Mutations in an antibody Fv modelled against GTP pyrophosphokinase

The target was GTP pyrophosphokinase from Eubacteriales, possibly a single domain of it.

Target sequence: MEVSWSSAGKGKFEAEIQIKAIDRRGIVNEITHIVAMDKLSLNGINARKGKDSIVSINLLVEVNDTEELKILMKKLKAIPGVESIYRMTN

Starting Fv, numbered sequentially along each chain: VH: EVQLVQSGAEVKKPGSSVKVSCKASGYTSPRYDMHWVRQAPGQGLEWIGYINIDDGNTKYAQKFQGRVTLTSDKSTSTAYMELSSLRSEDTAVYYCARQRFPLIENMVWGQGTTVTVSS VL: DIQMTQSPSSLSASVGDRVTITCRASEHIVFFVSWYQQKPGKVPKLLIYNGDKLKEGVPSRFSGSGSGTDFTLTISSLQPEDVATYYCQHFMFDVLTFGQGTRLEIK

All structures and binding effects described here were predicted by computation, and none was measured experimentally.

1. The light-chain mutation N50S made no predicted difference to complex formation. Asn50, in CDR-L2, had formed a hydrogen bond with the backbone of target Asn43, whereas the shorter serine only grazed Asn43 and Gly44. Light-chain Lys53 meanwhile came to rest against Asn43. Either the hydrogen bond was worth little or the new contact made up for it. The starting design remained the running best.

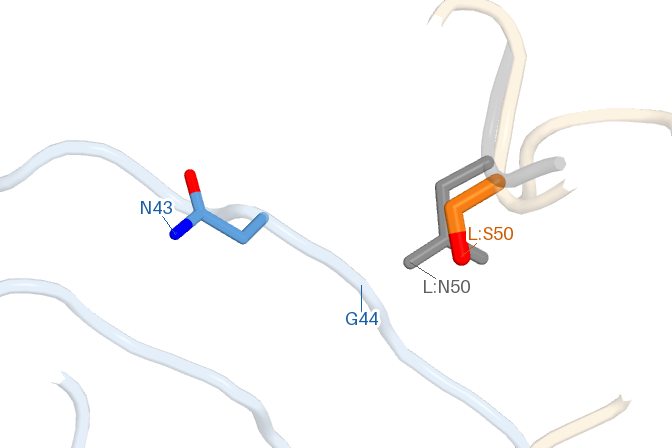
Light-chain N50S near target Asn43 and Gly44, with the old binder laid onto the new pose; in the close-ups the old side chain is gray, the new one orange and the target residues blue. Only one of the repeated predictions is pictured each time, with dashes for its possible hydrogen bonds; the text goes by what most predictions agree on, which may be fewer bonds.

2. The light-chain F32V mutant showed a predicted gain in affinity. Phe32, in CDR-L1, had no stable contact with the target, but the smaller valine settled against target Ile45, a natural pairing of aliphatic side chains. Light-chain Lys53 also reached target Asn43, and light-chain Asp94 bonded to the backbone of target Lys49, although some contacts with target Asn29 and Asn46 disappeared. Removing the ring may have let the loop fit the target strand better. This mutant became the running best.

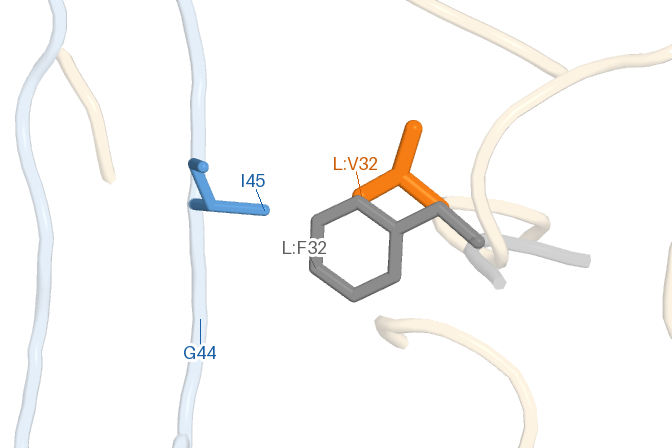
Light-chain F32V beside target Gly44 and Ile45.

3. Light-chain F91N was modelled as a probable and severe impairment on the target. Phe91, in CDR-L3, had only brushed target Asn46, yet with asparagine in its place the complex could not be modelled reliably. So light a contact did not explain the loss. The ring may instead have supported the surrounding loops, a role that a small polar side chain would fill poorly. The mutation was discarded.

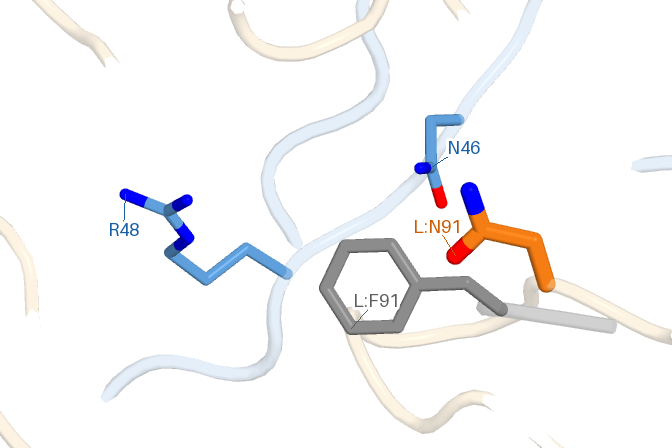
Light-chain F91N with target Asn46 and Arg48.

4. The predicted consequence of heavy-chain R31W + F101V was a large loss in complex formation. Arg31, in CDR-H1, had formed a salt bridge with target Glu16, and Phe101, in CDR-H3, had lain across target Asn46, Ala47, Arg48 and Asn58. The mutant yielded no trustworthy binding arrangement. Tryptophan could not supply the positive charge, and valine offered much less surface than the ring, so either mutation might have been responsible. Neither was kept.

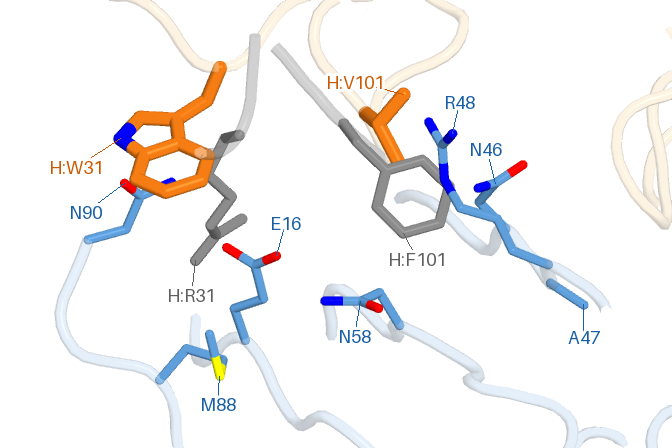
Heavy-chain R31W + F101V with target Glu16, Asn46, Ala47, Arg48, Asn58, Met88 and Asn90.

5. The heavy-chain F101K mutant lost predicted affinity. The broad contact of the ring with the target strands gave way to a positive charge close to target Arg48. The contact of light-chain Lys53 with target Asn43 also vanished, as did the bond from light-chain Asp94 to the target Lys49 backbone. Lost packing, compounded by repulsion between like charges, was the likely cause, and the running best kept Phe101.

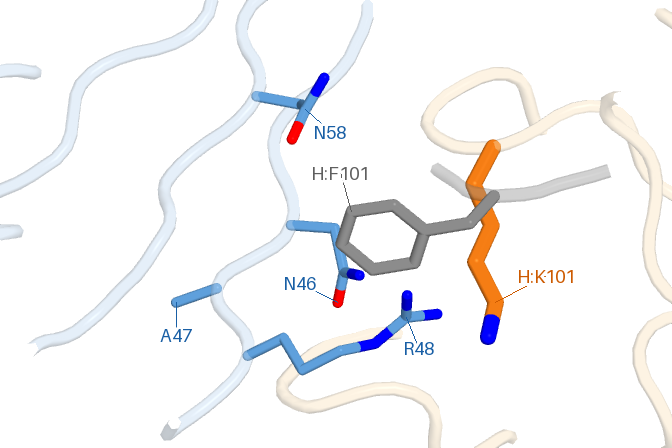
Heavy-chain F101K with target Asn46, Ala47, Arg48 and Asn58.

6. Heavy-chain F101G + P102I was predicted to impair binding to the target greatly. Next to the patch covered by Phe101, Pro102 had rested against target Glu16 and Asn58. With both replaced, no dependable model of the complex emerged. Glycine removed the side chain at position 101 altogether, and exchanging proline for isoleucine would have freed the backbone, so CDR-H3 plausibly lost both surface and shape. The two effects could not be separated, and the running best was unchanged.

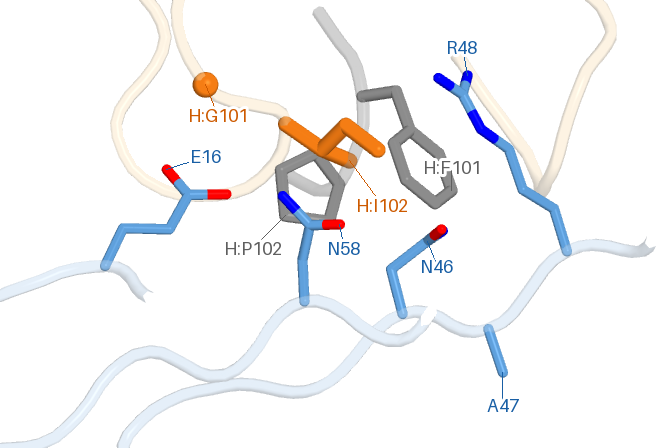
Heavy-chain F101G + P102I with target Glu16, Asn46, Ala47, Arg48 and Asn58.

7. For heavy-chain Q99S + light-chain F31P, the computed effect on complex formation was a gain. Gln99, in CDR-H3, had only skimmed target Asn46, while Phe31, in CDR-L1, had leaned on target Leu42 and Ile45. Neither replacement held a lasting contact, and the new interactions arose nearby. The backbone of heavy-chain Pro102 bonded to target Asn46, heavy-chain Leu103 met target Gly44, and light-chain Asn50 bonded to the backbone of target Leu42, though light-chain Lys53 left target Asn43. The smaller residues may have let neighbouring positions approach the strand, but neither mutation could be credited alone. Both entered the running best.

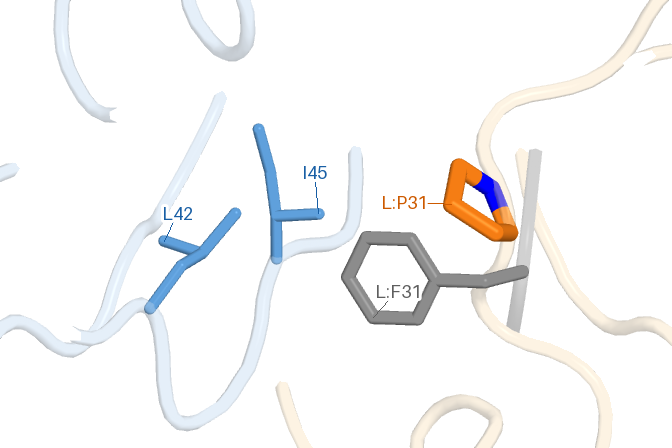
Light-chain F31P with target Leu42 and Ile45.

8. The mutant combining heavy-chain D33Y + light-chain M92L had lower predicted affinity. Asp33, in CDR-H1, had formed a salt bridge with target Arg48, whereas tyrosine made only glancing contact with Asn46 and Arg48. Met92, in CDR-L3, had stretched along target Ile45, Asn46 and Ala47, of which the branched leucine retained only Ala47. Heavy-chain Pro102 also lost its backbone bond to Asn46. New contacts from Pro102 to target Glu16 and from light-chain Val32 to Ile45 apparently did not compensate, and the pair was dropped.

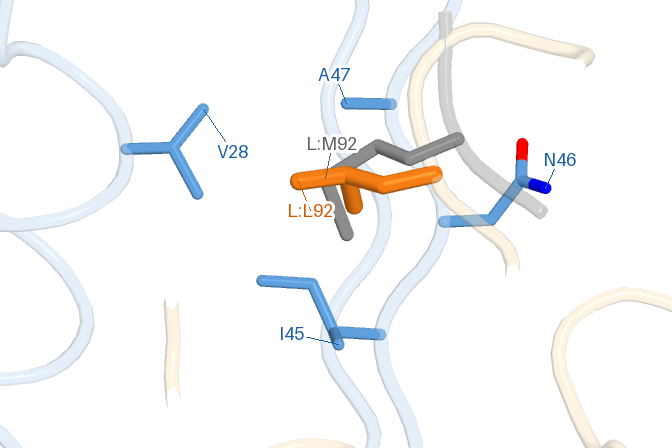
Light-chain M92L with target Val28, Ile45, Asn46 and Ala47.

9. Heavy-chain D33Y alone was a probable impairment of modelled binding. Here the tyrosine lay against target Asn46 and formed a hydrogen bond with it, and heavy-chain Pro102 exchanged its bond to Asn46 for one to the target Ile45 backbone. However, the salt bridge with target Arg48 was gone, and heavy-chain Phe101 no longer reached target Ala47. The charge pair seemed to be worth more than these neutral contacts. D33Y was therefore sufficient for a loss, which left the effect of light-chain M92L unresolved. The running best kept Asp33.

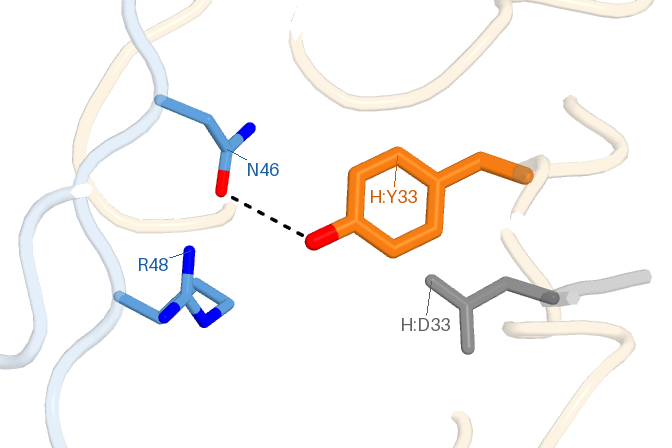
Heavy-chain D33Y with target Asn46 and Arg48.

10. Light-chain F93Y left predicted complex formation about the same. Like phenylalanine, the tyrosine in CDR-L3 nestled among target Val28, Ala47, Lys49 and Val55, and its backbone bonded to that of Ala47. Elsewhere, heavy-chain Tyr50 met target Arg48, and heavy-chain Arg100 replaced Arg31 as the hydrogen-bond partner of target Asn90. This largely nonpolar site appeared to accept either ring, with no benefit from the hydroxyl. The mutation was not carried forward.

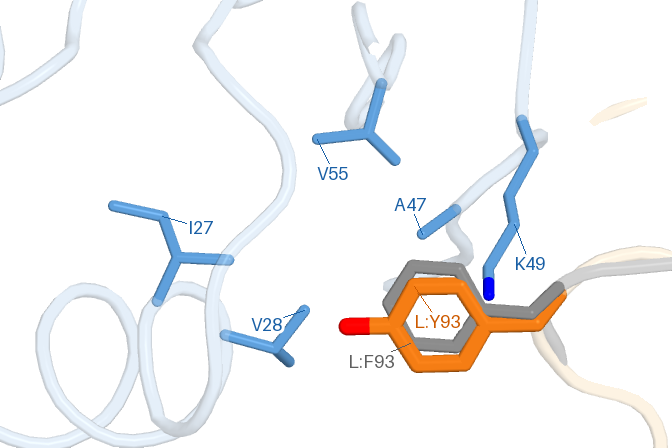
Light-chain F93Y with target Ile27, Val28, Ala47, Lys49 and Val55.

11. The light-chain V30G + Y49F mutant gained predicted affinity. Val30, in CDR-L1, had pressed against target Val28, whereas glycine sat only loosely by Asn29 and Thr32 of the same helix. Framework position 49 grazed target Asn43 both before and after. The backbone of light-chain His28 now bonded to Asn29 and light-chain Pro31 met Thr32, while the heavy chain gave up contacts with target Gly44 and Asn90. Glycine may have allowed CDR-L1 to settle along the helix, although a contribution from Y49F could not be excluded. The double mutant became the running best.

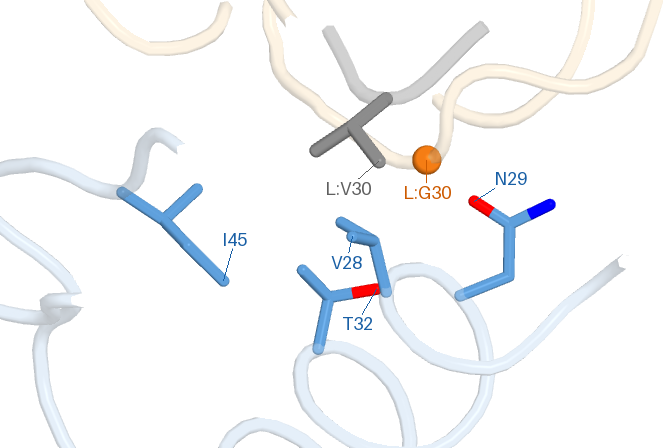
Light-chain V30G with target Val28, Asn29, Thr32 and Ile45.

12. On this new background, heavy-chain D33Y was computed to impair binding to the target. The salt bridge with target Arg48 was replaced by faint tyrosine contacts with Asn46 and Arg48. Although light-chain Val32 regained target Ile45, heavy-chain Phe101 lost target Ala47 and light-chain His28 lost its bond to target Asn29. Every mutant carrying Tyr33 had now lacked the salt bridge and fared worse, which supported a need for the negative charge. The running best stood.

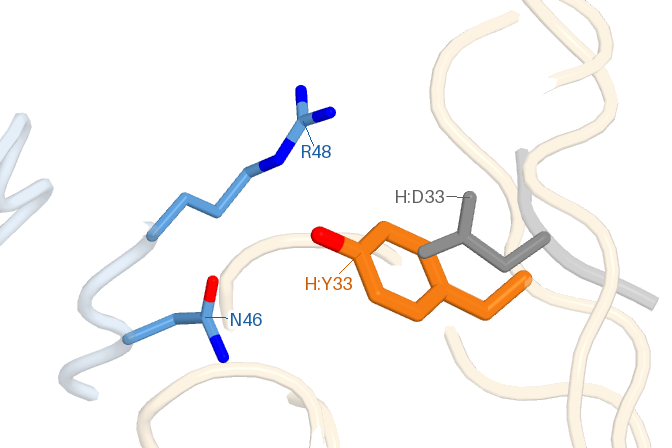
Heavy-chain D33Y on the updated design, with target Asn46 and Arg48.

13. The predicted consequence of light-chain H28K for complex formation was a loss. His28, in CDR-L1, had bonded to target Asn29 through its backbone, while lysine made no persistent contact. Light-chain Asn50 also lost its bond to the target Leu42 backbone, although light-chain Asp94 gained one to the target Lys49 backbone. Because the histidine side chain had not made the bond itself, the effect was probably indirect, perhaps through the position of the loop. His28 was retained.

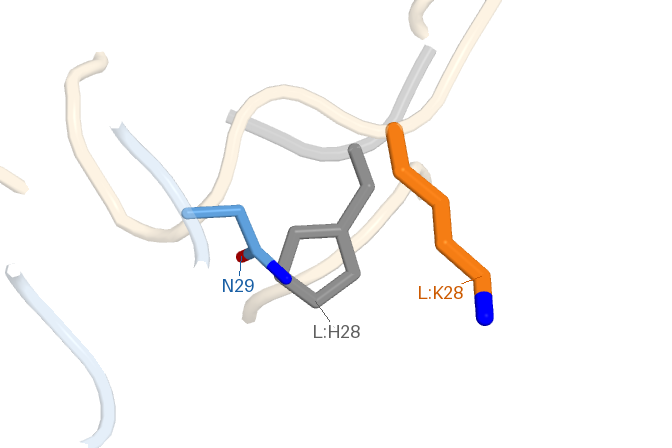
Light-chain H28K near target Asn29.

14. The mutant with heavy-chain F101M + light-chain F91T showed a large drop in predicted affinity. Methionine kept only target Asn46 from the patch that Phe101 had covered, and threonine gave up the firm contact of Phe91 with Asn46 for slight ones with Ile45 and Asn46. The Fv shifted on the target. Heavy-chain Arg100 took over the salt bridge to target Glu16 from Arg31, heavy-chain Tyr50 engaged target Arg48, and light-chain His28 and Pro31 left the helix. The result agreed with the earlier losses at both positions and suggested that the rings helped to seat the Fv, though their shares were unknown. Neither mutation was adopted.

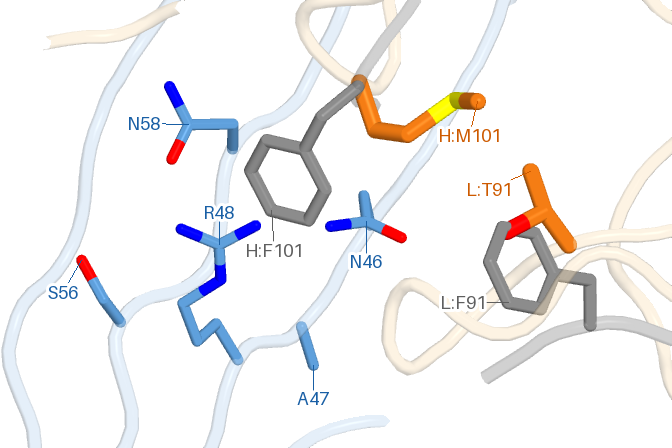
Heavy-chain F101M + light-chain F91T with target Asn46, Ala47, Arg48, Ser56 and Asn58.

15. Light-chain D94L was a probable improvement in modelled binding to the target. Asp94, in CDR-L3, had both lain against target Arg48 and formed a salt bridge with it. Leucine kept the close contact without the charge, and its backbone bonded to target Asn46. The backbone of heavy-chain Pro30 gained a bond to Arg48, while target Ala47 lost its contact with light-chain Met92 and its backbone bond to light-chain Phe93. With heavy-chain Asp33 still paired to Arg48, another acid may have been less useful than a nonpolar surface against the arginine side chain. This mutant became the running best.

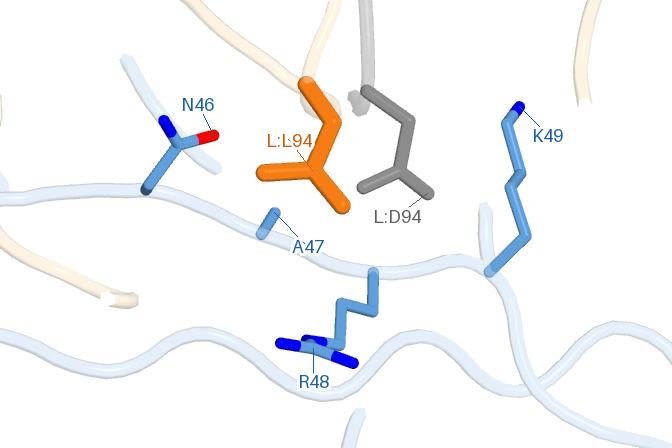
Light-chain D94L with target Asn46, Ala47, Arg48 and Lys49.

The best design overall carried heavy-chain Q99S and light-chain V30G + F31P + F32V + Y49F + D94L. It was predicted to bind far better than the starting Fv, and its interface was modelled with confidence.

Final Fv: VH: EVQLVQSGAEVKKPGSSVKVSCKASGYTSPRYDMHWVRQAPGQGLEWIGYINIDDGNTKYAQKFQGRVTLTSDKSTSTAYMELSSLRSEDTAVYYCARSRFPLIENMVWGQGTTVTVSS VL: DIQMTQSPSSLSASVGDRVTITCRASEHIGPVVSWYQQKPGKVPKLLIFNGDKLKEGVPSRFSGSGSGTDFTLTISSLQPEDVATYYCQHFMFLVLTFGQGTRLEIK

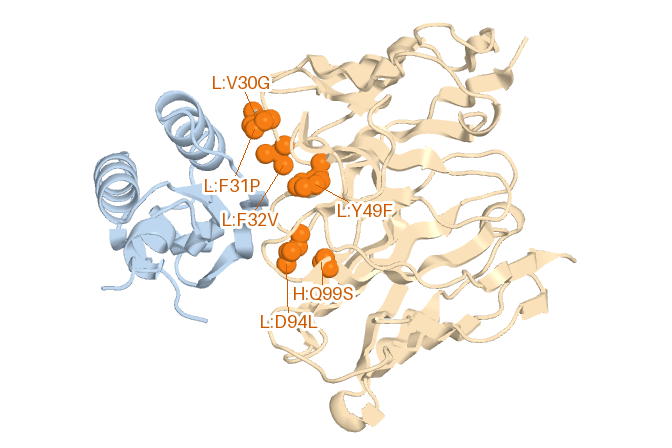
The whole final complex, with the target in pale blue, the Fv in pale orange and the side chains that differ from the start as orange spheres.

The predictions favored an interface centred on the target strand from Ile45 to Lys49. Target Arg48 was best served by an acid at heavy-chain position 33, an aromatic ring at heavy-chain 101 and a nonpolar leucine at light-chain 94. Heavy-chain Pro102 and Leu103 extended the cover to target Leu60, and heavy-chain Arg31 paired with target Glu16, although none of these was mutated alone. In the light chain, the predictions favored phenylalanine at 91 and either phenylalanine or tyrosine at 93, facing target Val28, Ala47, Lys49 and Val55, with Met92 alongside. They also favored compact residues at light-chain 30 to 32, with His28 retained next to the target helix, while light-chain 50 tolerated asparagine or serine. The changes to avoid were a positive charge at heavy-chain 101, tyrosine in place of heavy-chain Asp33, lysine at light-chain 28, and removal of the ring from heavy-chain 101 or light-chain 91.